# Reading a nanobody interface on an HPF/RaiA protein

The target is a ribosome-associated protein of the HPF/RaiA family from a Gemmatimonadota bacterium, possibly just one domain of it. The site lies mostly on β-strands, where hydrophobic side chains sit among polar and acidic ones. Every structure and binding outcome here is computed rather than measured.

Target sequence: MIPTRITAHGCEISSTVRTQAEGLAQRWPRFDPAVMEVSFVFGMEGRDHTSEAIVSRRRRQAVVASGQGPDFRVALDDLDCHMRRILRKDRQKRKDYRNS

Starting nanobody: QVQLQESGGGLVQAGGSLRLSCAKSGRTDGIETMGWFRQAPGKEREFVAAILLNNGITNYADSVKGRFTILRDKGMNTAYLQMNSLEPEDTAVYYCAAKRRLGLAPFGFAFWGQGTQVTVSS

A model of the two together, with the target as the first chain:
Amino acid sequence: MIPTRITAHGCEISSTVRTQAEGLAQRWPRFDPAVMEVSFVFGMEGRDHTSEAIVSRRRRQAVVASGQGPDFRVALDDLDCHMRRILRKDRQKRKDYRNS
Amino acid sequence: QVQLQESGGGLVQAGGSLRLSCAKSGRTDGIETMGWFRQAPGKEREFVAAILLNNGITNYADSVKGRFTILRDKGMNTAYLQMNSLEPEDTAVYYCAAKRRLGLAPFGFAFWGQGTQVTVSS
């Protein structure tokens, strides 16, 4: 189980959103097995709901991604999309470097 | 009230380096993140870099990765932006920013400095 922390600033996080975030943290290691810990940060920017993840990795730099939307479920979906893209791109760069 | 004071801006030739400093003062308890933004004439303000004061984890805009380094002092009152390999496109007013919320994304920065001009000549 990947250790997961959740922080909220100026907002409250439902149990459904909390469960969604925890689920993402357990799935992201499929894209990079070096993932060790995930911190989620939730907040508001004007009317936008925001989410951020700081993904700590073993012997690699942390990965930071964010998302936003009209509610926290959408903000987390947006975050997941960005995080998956970052992790896939990073893995491909490492494969290309080793093969060159 | 949190006050942020930038210094270190100026005129530099392309390829050169500058180091910006930002000191926070006042009611700084709970400031968890410091960062840098910049605004070129006629453009919107854009994120440059941020650092978590307690553990030093950083986030950079793609346009500055590998050239700029954000740093903090051990007292956690000062953030620095080391800018190497400067290009004319880096010309902008650079703003220090801070927030009490955890995080490195460009959200939630509530405290802002007055800005310092960086001009990179070709």

Numbering runs sequentially along each chain rather than following an antibody scheme. The nanobody's positions 52 to 59 lie in its CDR2 loop, and 100 to 108 in CDR3. Each design is made from, and compared with, the working design, meaning the best so far.

## The CDR3 contacts and neighboring CDR2

The first design combines L52T, R100S and L102Q. Binder Leu52 grazes target Ile54, Arg100 has no regular partner, and Leu102 rests on target Val41 while its backbone hydrogen-bonds to target His9. Is the binder predicted to bind better with these edits? No, far worse, and no reliable pose emerges. Polar glutamine may suit the valine poorly, though any of the edits could be responsible.

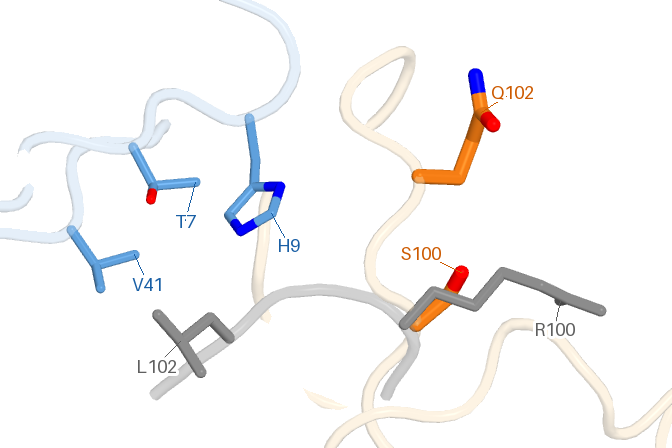
L102Q and R100S on the earlier pose near target His9 and Val41, with old side chains gray, new ones orange and target residues blue. Each close-up shows one of several predicted models, with close polar atoms joined by dashes; only those that persist from model to model count as bonds in the text.

Binder Arg101 lies against target His9 and forms a salt bridge with Glu45, while binder Gly103 skims target Glu52. If R101S and G103V were adopted, would they be worth keeping? No, predicted binding declines steeply, leaving the binder's placement uncertain. Serine lacks arginine's reach and charge, and valine may crowd the loop.

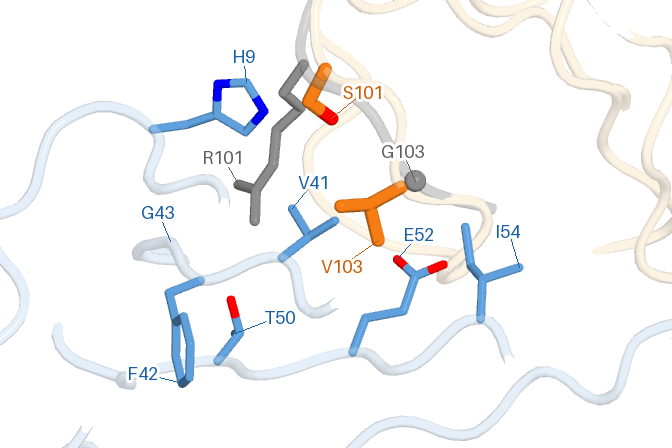
R101S and G103V on the earlier pose near target His9, Val41 and Glu52.

Next come R100N, R101S and F107L. They replace the unpartnered arginine, the salt-bridging one, and a phenylalanine lying across target Glu45, Thr50 and Ser66. Does the modelled complex tighten or loosen? It loosens greatly, with no dependable arrangement. Shrinking two contacting side chains at once plausibly removes too much surface.

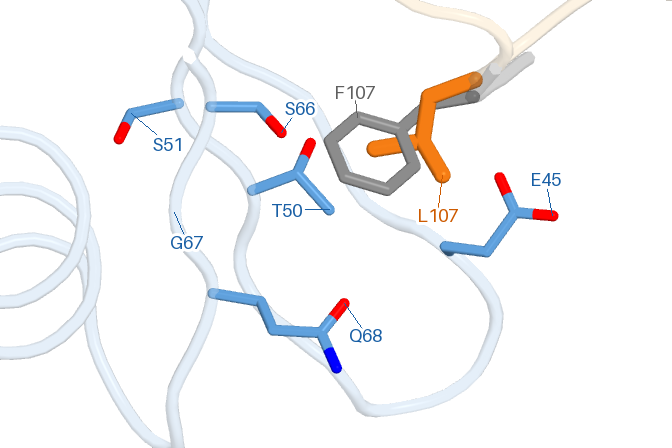
F107L near target Glu45, Thr50 and Ser66.

Binder Asn59 sits against target Val64. Would a design with L52F, N59F and F107N, which adds rings near target Ile54 and Val64 and removes the one over Thr50, be expected to bind less well? Yes, much less well, and the model cannot place it with confidence. Asparagine probably covers less of the strands than phenylalanine, and the new rings may not fit.

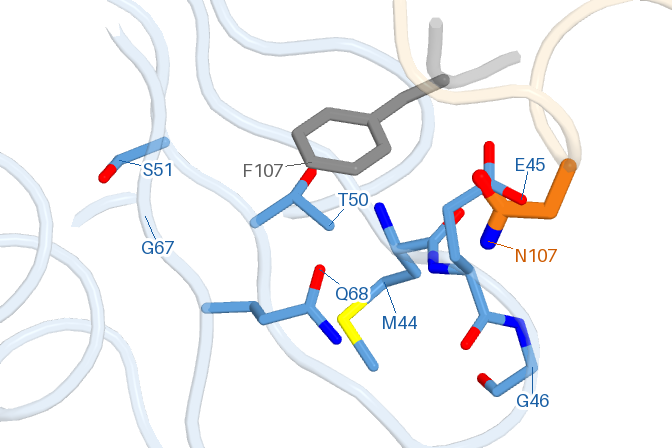
F107N on the earlier pose near target Glu45, Thr50 and Gln68.

I57V shortens a side chain resting on target Ile54, N59Q lengthens the one on Val64, and R100T replaces the unpartnered arginine. Does this design gain or lose predicted affinity? It loses a great deal, and its pose is unresolved. The CDR2 edits are mild, and the contacts do not explain so large a drop.

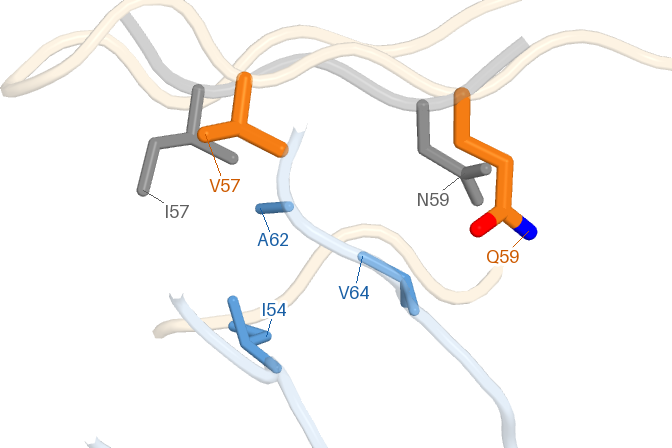
I57V and N59Q near target Ile54, Ala62 and Val64.

Binder Ala105 nestles against target Glu52 and hydrogen-bonds to it through its backbone. Is A105H, together with L52Y beside target Ile54, worth pursuing? No, it is predicted to bind far worse, without a credible pose. Histidine may be too bulky for such a close approach, although tyrosine could also interfere.

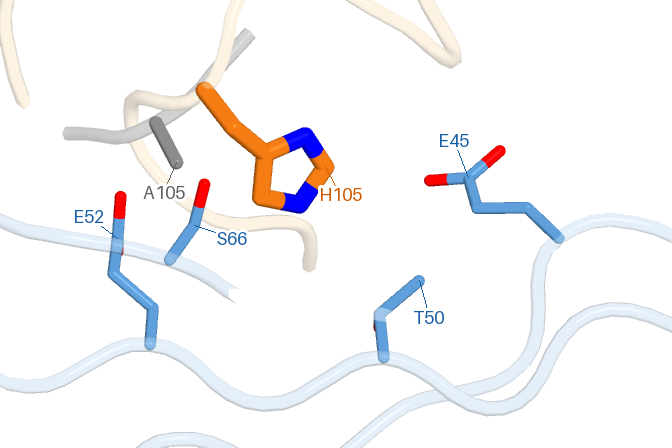
A105H near target Thr50, Glu52 and Ser66.

## Around the target's Glu45 and Thr50

T58S trims a residue that brushes target Val64, and F107W enlarges the ring over Glu45, Thr50 and Ser66. Does the binder bind better in the model? Yes, better, and this becomes the working design. Both positions keep their partners. The broader ring may cover the patch more fully, but neither edit is tested alone.

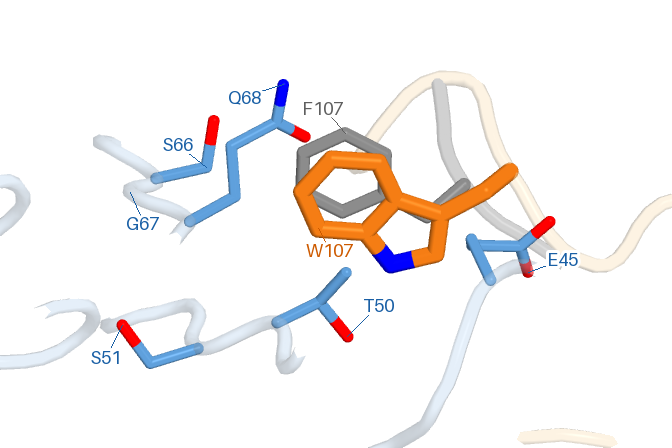
F107W near target Glu45, Thr50 and Ser66.

Binder Gly108 makes a backbone hydrogen bond to target Glu45. Would R100D, W107F and G108R be worth keeping, reversing the unpartnered charge, restoring the smaller ring and giving position 108 a side chain? No, predicted binding falls sharply. Arg108 reaches target Gly43, salt-bridges Glu45 and hydrogen-bonds to Thr50, yet Phe107 no longer rests on Glu45. Binder Ile57 and Leu102 also lose their packing on target Ala62 and Val41. Asp100 has no steady partner, so any harm it does is probably indirect.

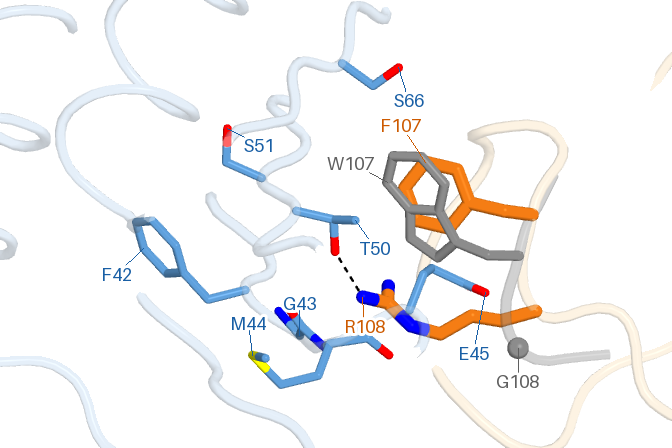
W107F and G108R near target Gly43, Glu45 and Thr50.

Binder Leu104 lies on target Val64, with its backbone bonded to target Glu52. Do L52R, L104Y and G108R, which also alter the light Ile54 contact and the glycine at Glu45, tighten or loosen the modelled complex? They loosen it drastically, and no trustworthy pose remains. Tyrosine may overfill the leucine's space, or Arg52 may sit badly beside a hydrophobic residue.

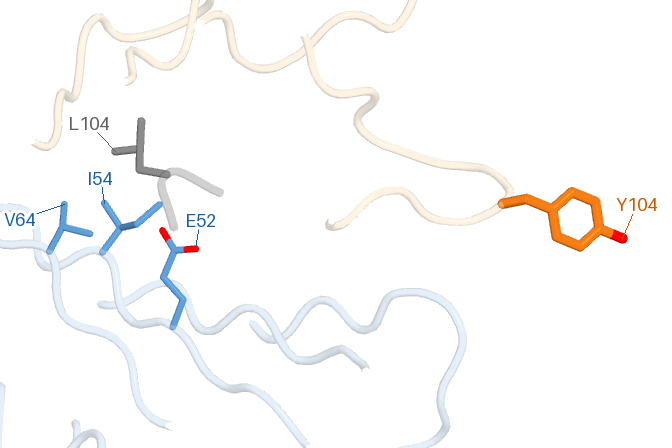
L104Y on the earlier pose near target Glu52, Ile54 and Val64.

L104I and G108T alter the same residues whose backbones bond to target Glu52 and Glu45. Would this design be expected to bind less well? Yes, far less well, with its position on the target in doubt. Both new side chains branch close to the backbone, which could disturb the shape those bonds need.

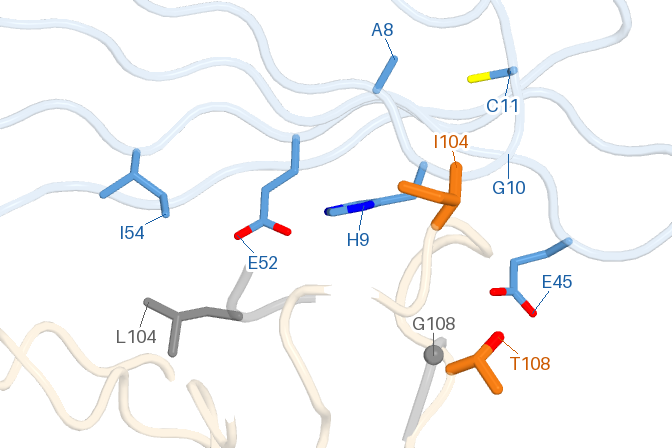
L104I and G108T on the earlier pose near target Glu45, Glu52 and Ile54.

## From the target's His9 and Val41 across the strands

L52Q, N59L and L102M change the binder's contacts with target Ile54, Val64 and Val41, respectively. Does the design gain or lose predicted affinity? Neither; it stays about the same and is set aside. Gln52 and Leu59 keep the old partners, while Met102 lightly touches target His9, Ser39, Val41 and Ile54. These positions seem to allow some variety, unless gains and losses cancel.

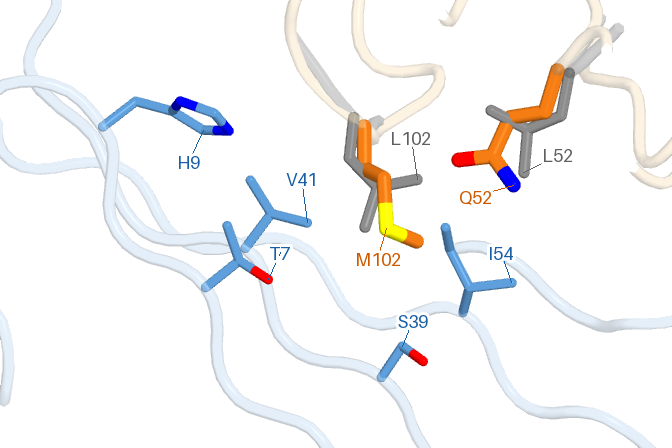
L102M and L52Q near target His9, Val41 and Ile54.

R101G alone removes the side chain that meets target His9 and Glu45. Is it worth pursuing? No, predicted binding is worse. Glycine only grazes His9 and the salt bridge disappears. Binder Leu102 also loses its packing on target Val41, and Gly108 its bond to Glu45, suggesting that a side chain at 101 helps seat the whole loop.

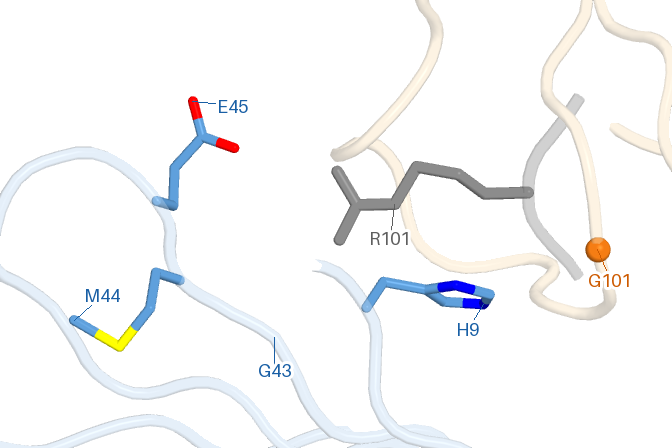
R101G near target His9 and Glu45.

R101H changes that same arginine, joined by W107F over target Glu45, Thr50 and Ser66 and by G108R at the backbone bond to Glu45. Is the binder predicted to bind better? Yes, better, and all three edits enter the working design. His101 stays against target His9 without the salt bridge, and Phe107 extends to Gln68. Arg108 keeps the backbone bond, lies on target Gly43, and hydrogen-bonds to Thr50 and the Met44 backbone.

The same edits at 107 and 108 fared badly alongside Asp100 and Arg101, so their value seems to depend on their neighbors. Perhaps Arg108 fits best when no other arginine competes for Glu45, or perhaps Asp100 was the obstacle.

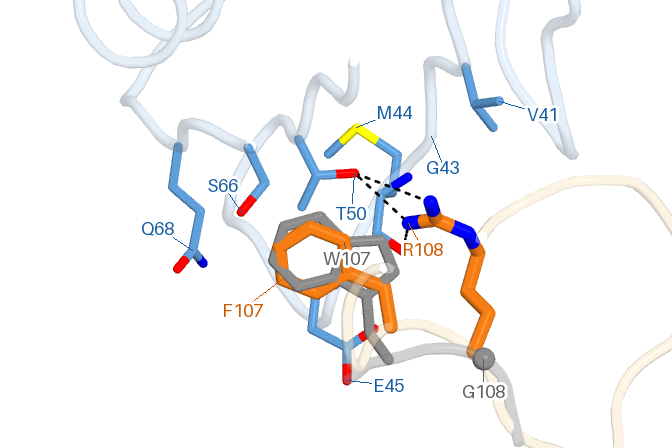
W107F and G108R near target Gly43, Met44, Glu45, Thr50 and Gln68.

Binder Leu52 skims target Ile54, Ile57 rests on Ile54 and Ala62, and Gly103 brushes target Val41 and Glu52. If L52Q, I57R and G103E were adopted, would they be worth keeping? No, computed binding declines severely, and the model settles on no convincing pose. Gln52 appeared earlier in a neutral design, so suspicion falls on arginine at a hydrophobic patch and glutamate beside another glutamate.

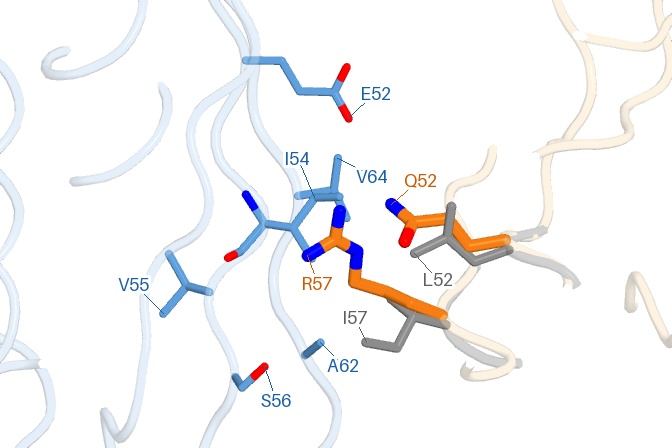
I57R and L52Q on the earlier pose near target Ile54, Ala62 and Val64.

A105L enlarges the alanine against target Glu52, and F107R replaces the ring spanning Glu45, Thr50, Ser66 and Gln68. Does the modelled complex tighten or loosen? It loosens greatly. Leu105 reaches target Glu52, Val64 and Ser66 but loses its backbone bond. Arg107 trades the ring's packing for a salt bridge to Glu45, and binder Arg108 loses its backbone bond there. The added charge pair apparently cannot repay those losses.

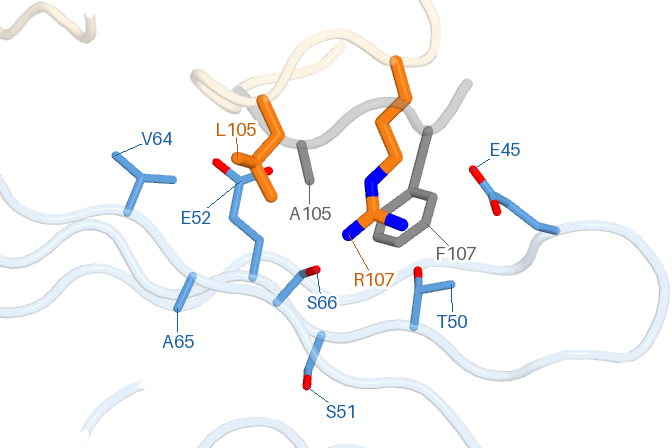
F107R and A105L near target Glu45, Glu52, Val64 and Ser66.

L102I alone reshapes the side chain on target Val41. Would this design be expected to bind less well? No, it is predicted to bind better and becomes the working design. Ile102 makes only light contact with target Val41 and Ile54, so the contacts do not explain the gain. Its branching may favor a useful loop shape.

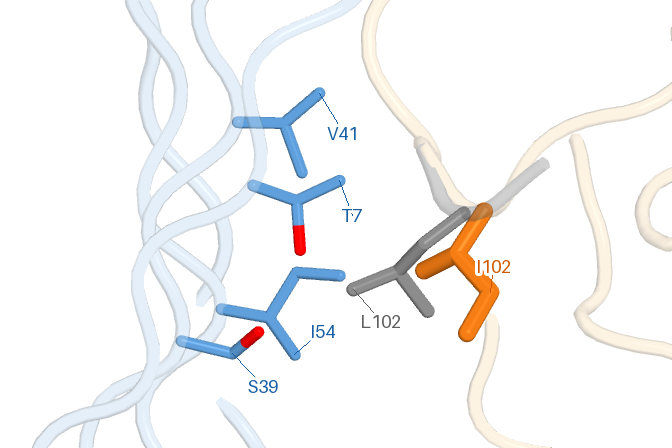
L102I near target Val41 and Ile54.

Binder Ser58 has only a glancing contact with target Val64. Does S58I gain or lose predicted affinity? Neither; it is essentially unchanged, and serine stays. Isoleucine touches Val64 just as lightly, probably leaving its extra hydrophobic surface unused.

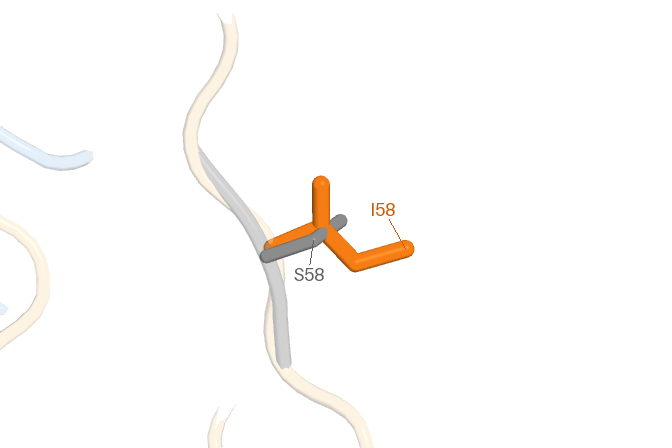
S58I, with no target residue close enough to be drawn.

Binder Ile57 now brushes target Ile54, Ser56 and Ala62, Gly103 skims target Glu52, and Phe107 covers the patch around Thr50. Is a design with I57V, G103Y and F107L worth pursuing? No, predicted binding is far worse, with no well-defined pose. Crowding at 103 and loss of the ring at 107 are both plausible causes.

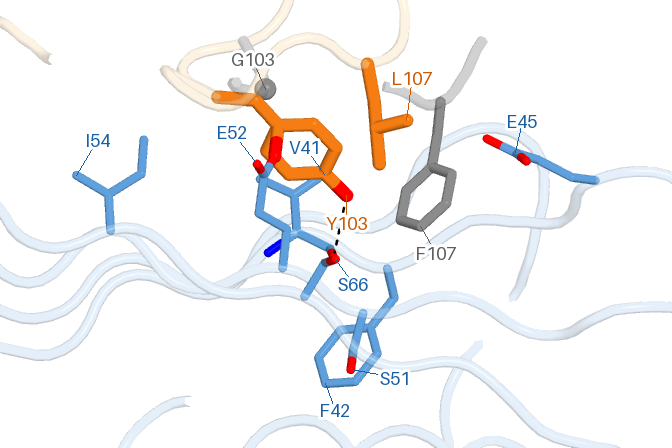
F107L and G103Y near target Val41, Glu45, Glu52 and Ser66.

## What this target wants

The best design carries T58S, R101H, L102I and G108R, with Phe107 restored. It is predicted to bind far better than the start, with a confidently modelled interface.

Final nanobody: QVQLQESGGGLVQAGGSLRLSCAKSGRTDGIETMGWFRQAPGKEREFVAAILLNNGISNYADSVKGRFTILRDKGMNTAYLQMNSLEPEDTAVYYCAAKRHIGLAPFRFAFWGQGTQVTVSS

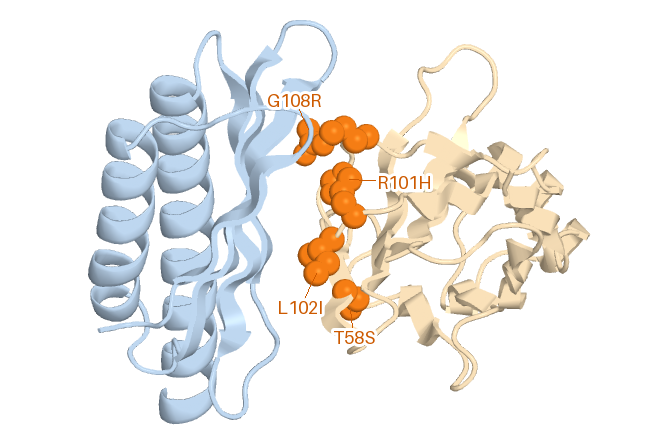
The whole final complex, with the target pale blue, the binder pale orange and side chains that differ from the start as orange spheres.

The predictions favor an interface carried by CDR3. The binder's Leu104 covers target Ile54 and Val64, and its backbone joins that of the small Ala105 in bonding to target Glu52. An aromatic ring at 107, phenylalanine or tryptophan, spans target Glu45, Thr50 and Ser66. Position 101 wants a side chain that reaches target His9, and histidine works well in combination with Phe107 and an Arg108 that hydrogen-bonds around target Met44, Glu45 and Thr50. Isoleucine is preferred at 102. In CDR2, Asn59 adds contact with target Val64, while position 58 seems permissive.

The predictions argue against glycine at 101. More tentatively, since these edits came in groups, they discourage replacing Arg100, Gly103 or Leu104, enlarging Ala105, placing a charge at 57, or giving up the ring at 107. Above all, they favor preserving the loop's packing and backbone hydrogen bonds over adding a salt bridge at their expense.